# A minibinder against an adhesin from Vibrio mimicus

The target was an adhesin from Vibrio mimicus, or possibly one domain of it.

Target sequence: MCKKHSLIAMLLVGSASHSLMVSANPVMKFEGTVDPICSGNVITSGMKEVLFGLGSADTEHIHTLRLTSNERTNVNLDVTPTTPLVRFDVNGAPVNILLKSKASKDVAYDIKDKFDNLDPNEEISIYLDANGMNKNEFSQGKYSYVVTATISCN

Starting minibinder: GKKRSVVFPGYMPADDDELSDEEMEELYQNSIDVVEKMDFASEEERQEILANMRQQLEEFRRR

The predicted pose of the binder on its target:
């Protein structure tokens, strides 16, 4: 894969040099180094609820991360329980809470915890889904989670 | 390569009733406590994340 489009088509073949020099007195030089930026911000706030039942997620359930990178970006998502009751027994069986996510260019959420090669400034939206179960199928208690997005650009 | 982490706290209510303000504060604090113990690329990053979470808790308290 040689790329090079070594197109030197931009070779100033004699005609633009003088013009550049005439413009160069008033021409501002492009200066600056573009430093690598590989980060993101959660643009939603507060605590979000796990989605119960068969409804659709809305602003009470969804967190959104906005990437602020100048490179192609990877994101991994991990769910970390904050209390000992994060995995529930419903009549003696543990229940898996689903991590649903999508990038802003996608139409629908999917069960996924990894995004590769995202464009700069994409958004990733996530919510946790109780897999169709209703609240009354869970033991009483306060259950909480932290979802960590790890953003990398190499 | 560069690596940054951000966190999203979430919760699961115990029943159909709304959580009290005190219960919500407890959930915020539980999330902060978990993040204090997590590994991040640097202590500076951990403290930035914690500062944001503590600010969100303070905003909840003031509403």
């Amino acid at each position: 894969m040689c790329k090079k489009h070594s197109l030197i088509a931009m070779l100033l073949v004699g005609s633009a040099s003088h013009s550049l020099m005439v413009s160069a007195n008033p021409v501002m030089k492009f200066e600056g180094t573009v430093d690598p930026i590989c980060s993101g911000n959660v643009i939603t706030s507060g605590m979000k609820e796990v989605l119960f039942g068969l409804g659709s997620a809305d602003t009470e359930h969804i967190h959104t991360l906005r990437l602020t990178s100048n490179e192609r970006t990877n994101v991994n998502l991990d769910v970390t329980p904050t209390t000992p009751l994060v995995r529930f027994d419903v009549n003696g069986a543990p229940v898996n809470i689903l991590l649903k996510s999508k990038a802003s260019k996608d139409v629908a959420y999917d069960i996924k915890d990894k995004f590769d090669n995202l464009d700069p400034n994409e958004e990733i939206s996530i919510y946790l889904d109780a897999n169709g179960m209703n609240k009354n199928e869970f033991s009483q208690g306060k259950y909480s989670y932290v979802v960590t997005a790890t953003i990398s650009c190499n | 390569g560069k690596k940054r982490s951000v966190v999203f706290p979430g919760y699961m209510p115990a029943d159909d009733d709304e959580l009290s303000d005190e219960e919500m504060e407890e959930l915020y604090q539980n999330s902060i406590d978990v993040v204090e113990k997590m590994d991040f690329a640097s202590e500076e990053e951990r403290q930035e994340i914690l500062a944001n979470m503590r600010q969100q808790l303070e905003e909840f308290r003031r509403r």

All structures and binding effects described here were predicted by computation, and none was measured in a laboratory.

## The middle of the binder's strand

The first candidate, F8→W, was predicted to bind far more weakly than the starting design. Binder F8 had rested against target V42, H63, L65, I126, V147 and A149, while its backbone paired with V147. With tryptophan, no reliable complex emerged, suggesting that the larger ring overfilled this mostly hydrophobic pocket.

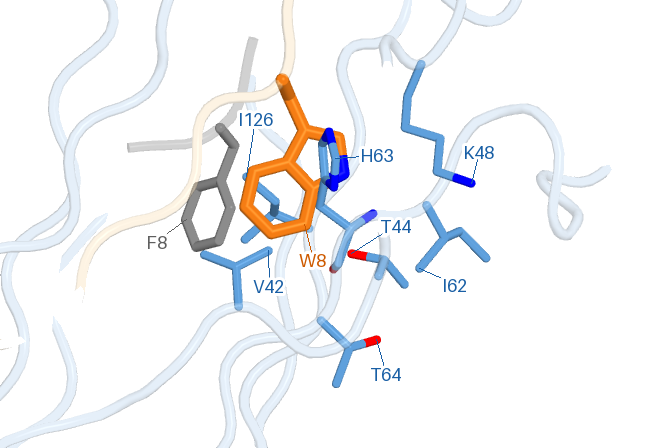
F8→W laid onto the earlier pose near target V42, H63 and I126, with the old side chain gray, the new one orange and target residues blue. Here and below, any dashes link polar atoms that lie close in one sampled model; the text follows the consensus of the predictions, so the two can differ.

F8→Q + E26→T greatly reduced predicted binding and gave no dependable pose. Glutamine replaced the pocket's aromatic ring with a polar amide, while threonine removed the charge through which E26, on the binder's first helix, had formed a salt bridge with target K142. Either could have been responsible.

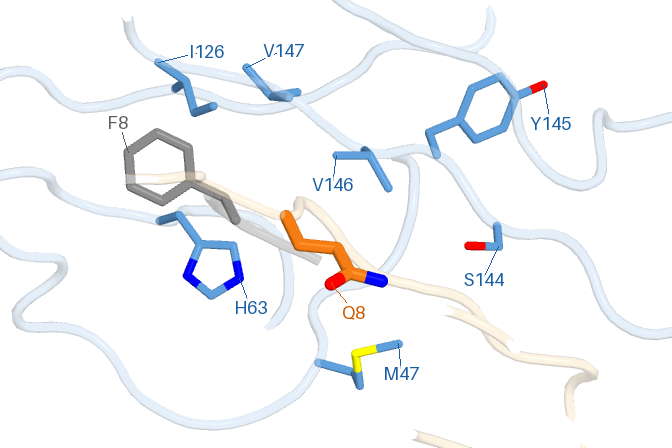
F8→Q with target H63, I126, Y145 and V147.

F8→W + D15→W was also expected to hurt badly, and its position on the target was uncertain. Binder D15 lay in a loop without lasting target contacts. Since F8→W alone had a similar effect, little could be learned about position 15, and the starting design stayed in place.

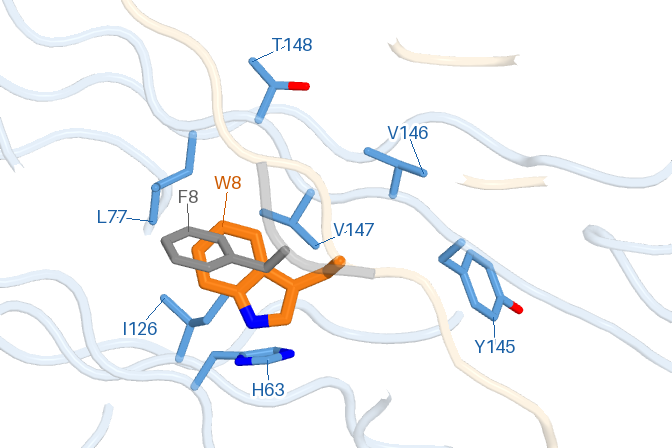
F8→W laid onto the earlier pose near target H63, L77, I126 and V147.

## The start of the strand and the first helix

With R4→H, predicted binding improved, and this candidate became the best design so far. Near the start of the binder's strand, histidine kept arginine's contact with target S39 and its backbone hydrogen bond with I151, while binder K3 lost touch with target T150. These contacts did not explain the gain.

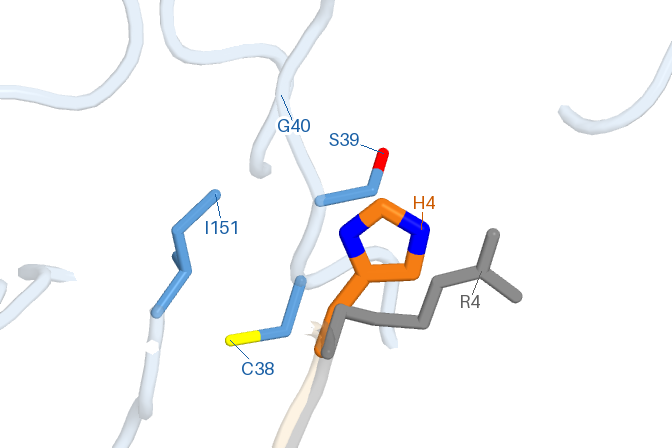
R4→H with target C38, S39, G40 and I151.

The mutation F8→V was predicted to impair binding severely and was not kept. Valine preserved the backbone bond with target V147 and still touched H63 and I126, but no longer reached V42, L65 or A149. Binder M12 also lost target V50. Although valine suits strands, it may have been too small for this pocket.

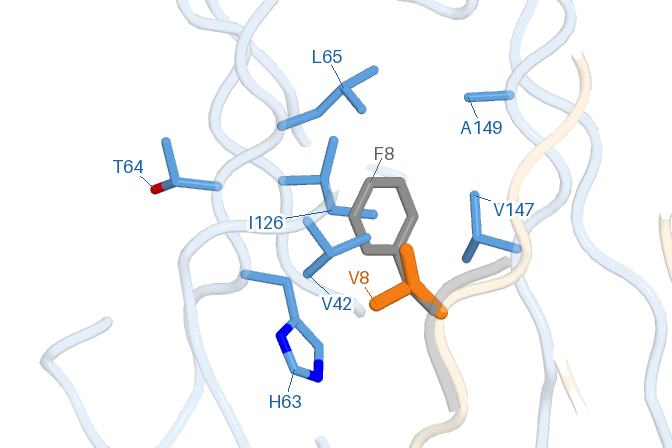
F8→V with target V42, H63, L65, I126 and A149.

L27→F + N30→D, both in the binder's first helix, was predicted to bind much more weakly. Leucine had touched target M47, K142 and S144, whereas phenylalanine retained only K142. Aspartate exchanged a faint contact with target T82 and T83 for a salt bridge with K142. Binder E23 lost K142, and binder K2 lost C38. The new charge pair may not have repaid the lost packing, but neither mutation was tested alone, and both were dropped.

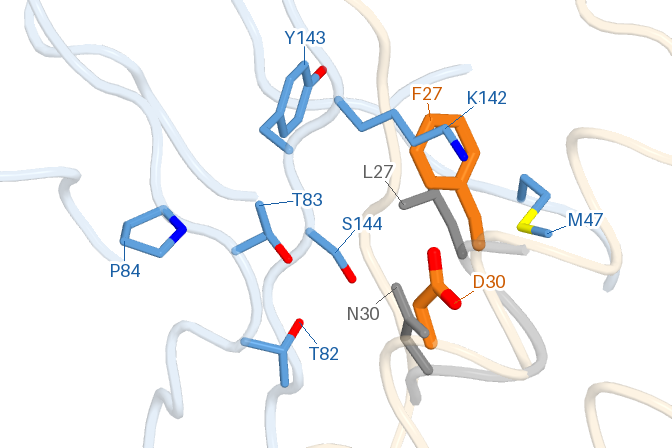
L27→F + N30→D with target M47, T82, T83, K142 and S144.

For H4→Q, predicted binding fell sharply, so histidine stayed. Glutamine maintained the contacts with target S39 and I151 and even added a hydrogen bond to the backbone of G40. Binder P13 lost its contact with target E49 at the other end of the strand, but nothing local accounted for so large a drop.

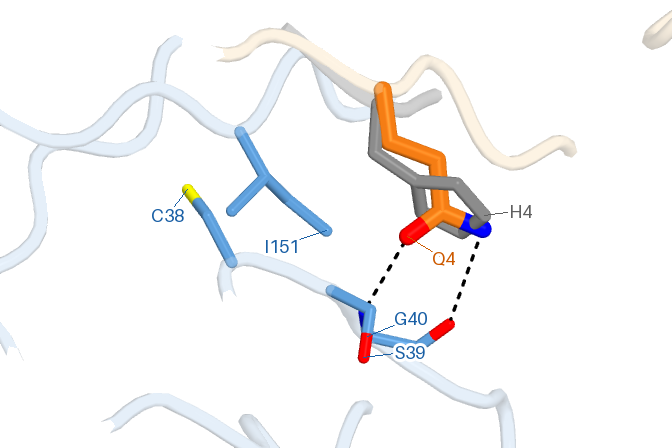
H4→Q with target C38, S39, G40 and I151.

## The region around target K142

P13→N was expected to help greatly and was carried forward into the best design so far. Proline, late in the binder's strand, had lain against target E49 and K135. Asparagine instead touched K142 and hydrogen-bonded through its backbone to K135. Binder D15 gained a bond to the backbone of target G141, and binder K3 and F8 picked up T150 and T64. In exchange, binder K2 let go of C38 and C153, and P9 lost a bond to H63. Removing proline's rigid ring may have let this stretch settle against the target's polar groups.

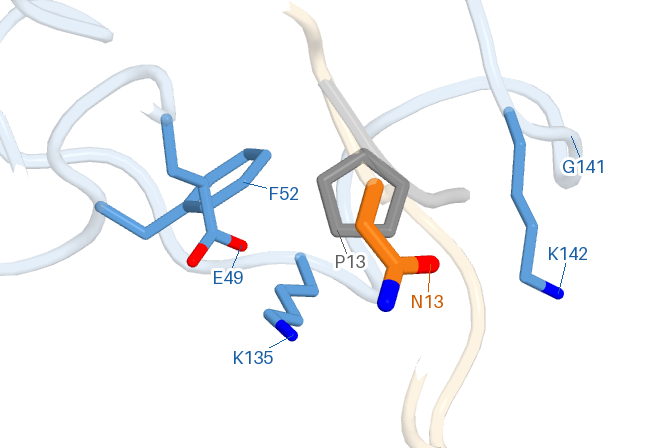
P13→N with target E49, F52, K135, G141 and K142.

L19→D, in the binder's loop after the strand, was predicted to impair binding and was discarded. Leucine's packing against target K142 became a salt bridge, with scattered contact changes along the strand. Binder D15 and D17 already paired with that lysine, so another carboxylate may have been worth less than a nonpolar contact with its long side chain.

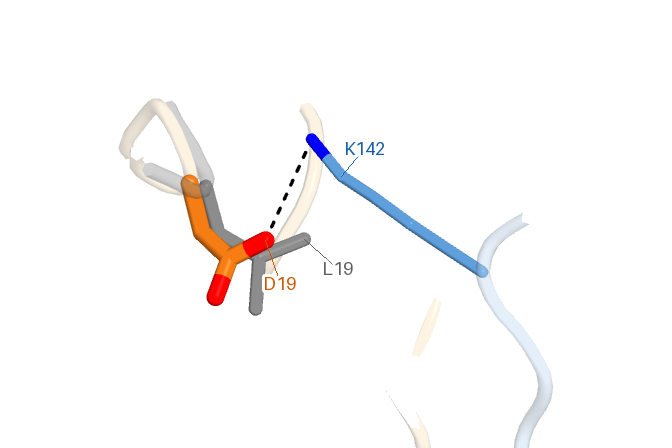
L19→D with target K142.

## Along the paired strand

Predicted binding was greatly reduced by G10→R, which produced no credible pose and was rejected. Binder G10 had paired with target Y145 through its backbone. Glycine lets neighboring chains approach closely, and there was probably no room for arginine.

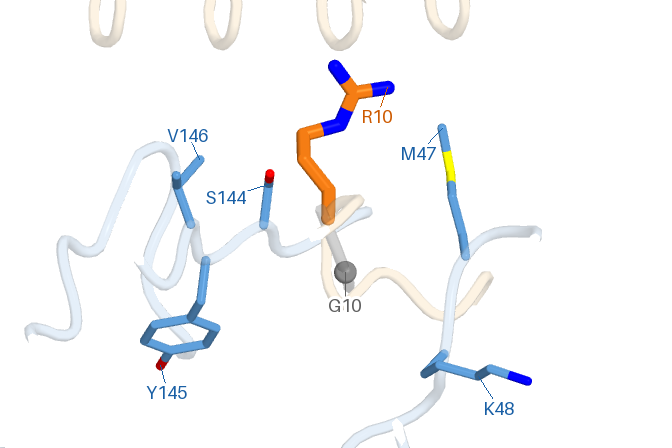
G10→R with target M47, K48, S144, Y145 and V146.

H4→Q, now tried in the design containing N13, left predicted binding essentially unchanged and was not adopted. Here histidine and glutamine both touched target S39, bonded to the backbone of G40 and paired with I151. Equivalent contacts suited this result, and the contrast with the earlier H4→Q suggested that the mutation's effect depended on the rest of the binder.

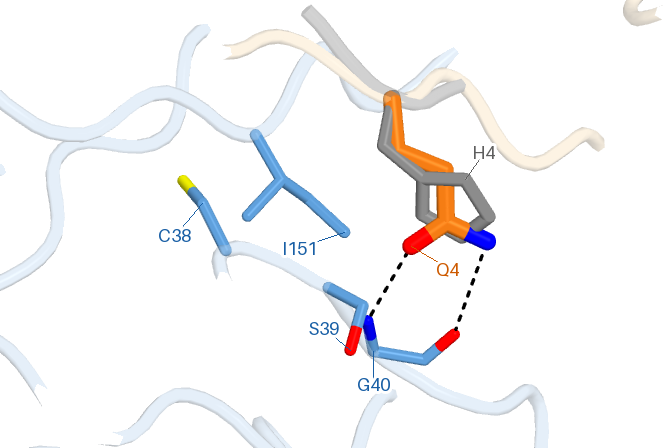
H4→Q with target C38, S39, G40 and I151.

F8→I was expected to make little difference, and phenylalanine was retained. Isoleucine kept target V42, H63 and the backbone bond with V147, but gave up packing with T64, L65, I126 and V147. Binder K2 and S5 gained hydrogen bonds with target C153 and T150, while P9 lost its pairing with K48. Isoleucine's extra carbon might explain why it fared better than valine, although the two were tested in different backgrounds.

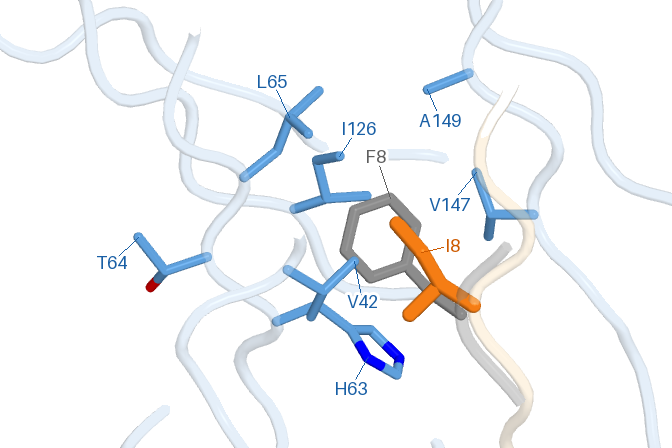
F8→I with target V42, H63, T64, L65 and I126.

## The surface around target V146

The candidate S31→L was predicted to bind more weakly and was set aside. Serine, in the binder's first helix, had only grazed target M47, S144, Y145 and V146; leucine pressed against the last three. Binder F8 traded target T64 for A149, and P9 regained its bond to H63. The added contacts offered no clear reason for the decline, though extra bulk might have strained the helix's fit.

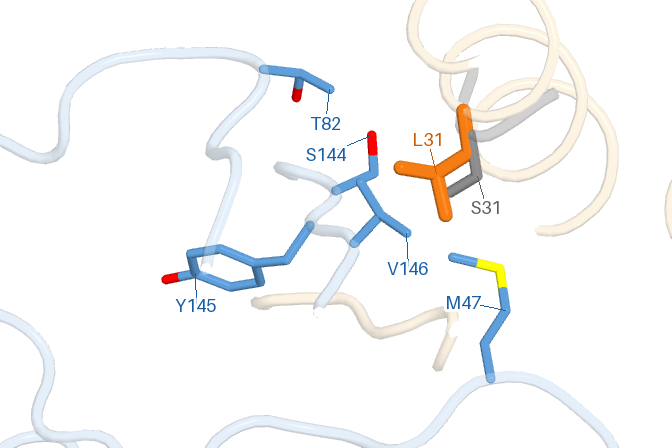
S31→L with target M47, T82, S144, Y145 and V146.

V7→F was expected to hurt considerably, so valine remained. On the binder's strand, valine had touched target V146, while phenylalanine reached T148 as well, and binder H4 gained packing with I151. Again, a wider footprint did not explain the result. A compact, branched side chain may simply have supported the strand better.

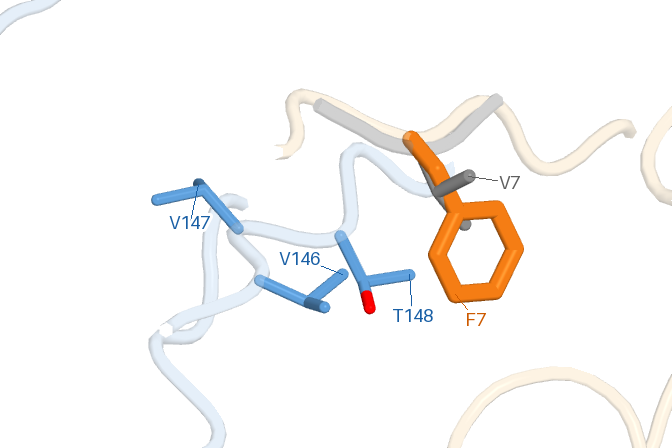
V7→F with target V146, V147 and T148.

## The far half of the strand and the adjoining loop

P9→M + D15→G was predicted to improve binding and became the best design so far. Methionine kept proline's contact with target M47 and pairing with K48, and added a backbone hydrogen bond to H63. Glycine surrendered aspartate's contacts with target G141 and K142, including a salt bridge, and merely brushed K135 and Q140.

Elsewhere, binder Y28 and Q56 gained bonds to the backbones of target M47 and G46, and V7 reached T148. Binder N13 lost its bond to K135, D17 its salt bridge with K142, and L27 its contact with M47. Replacing proline may have regularized the strand, or glycine may have relaxed the loop; their contributions could not be separated.

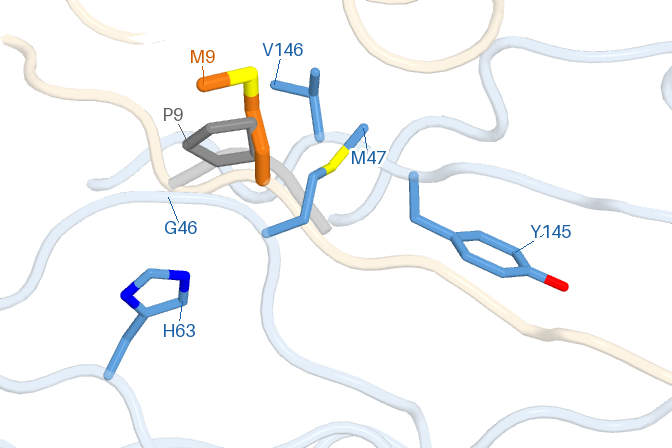
P9→M with target G46, M47, H63, Y145 and V146.

With Y11→R + V35→N, predicted binding was much poorer, no trustworthy pose was found, and neither mutation was kept. Binder Y11 had lain across target M47, K48 and E49, its backbone bonded to K48 and V50. Binder V35, in the first helix, had covered target V146. Losing either the aromatic ring or the hydrophobic helix contact could have unsettled the interface.

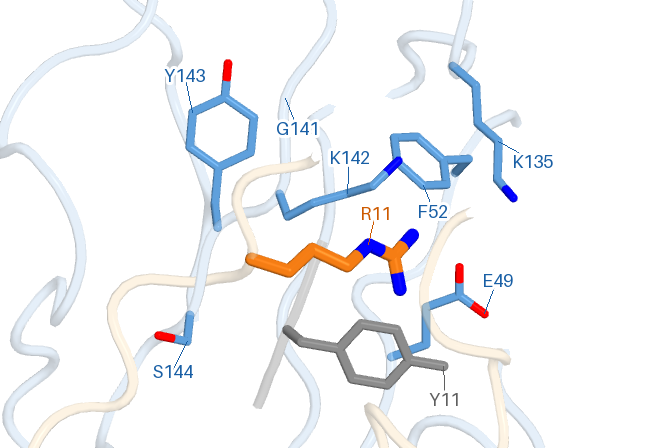
Y11→R laid onto the earlier pose near target E49, F52, K135 and K142.

M12→I left predicted binding about the same and was not carried forward. Isoleucine kept the binder's contacts with target V50, F52 and Y143, including the backbone pairing with Y143, and exchanged F138 for Y145. Binder L27 regained target M47, while V7 lost T148. This aromatic-rich pocket appeared to accept either hydrophobic shape.

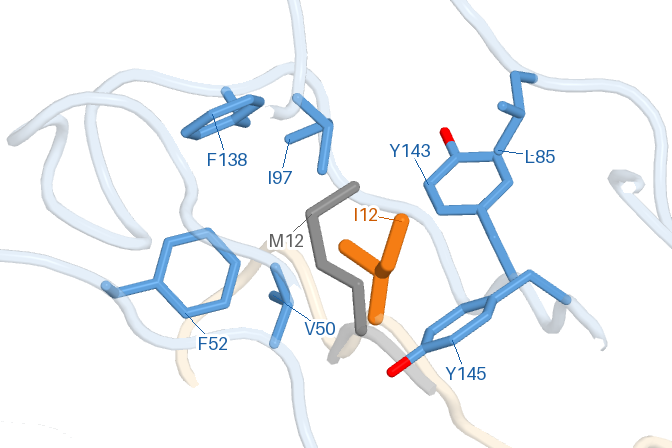
M12→I with target V50, F52, F138, Y143 and Y145.

## The whole interface

The best design overall carried R4→H + P9→M + P13→N + D15→G. It had a confidently modelled interface and was predicted to bind far more tightly than the starting design.

Final minibinder: GKKHSVVFMGYMNAGDDELSDEEMEELYQNSIDVVEKMDFASEEERQEILANMRQQLEEFRRR

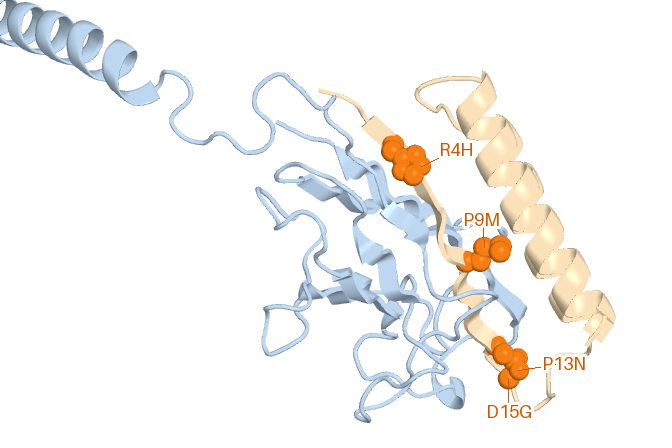
The final complex, with the target pale blue, the binder pale orange and side chains that differ from the start as orange spheres.

The predictions favored a binder strand, spanning roughly positions 4 to 14, whose backbone paired with target I151, A149, V147, Y145, Y143 and G141 on one side and K48 and V50 on the other. Medium-sized hydrophobic side chains suited its two pockets: phenylalanine or isoleucine at position 8, beside target V42 and H63, and methionine or isoleucine at 12, beside V50 and F52. They also favored valine at 7, glycine at 10 and asparagine over proline at 13. Histidine was preferred to arginine at 4, while methionine at 9 and glycine at 15 were supported only as a pair.

Binder Y11 and the first helix added packing around target M47, K142 and V146, although Y11, L27 and V35 were never changed individually. The predictions argued against tryptophan or valine at 8, added bulk at 7, 10 or 31, and trading nonpolar packing near target K142 for another salt bridge.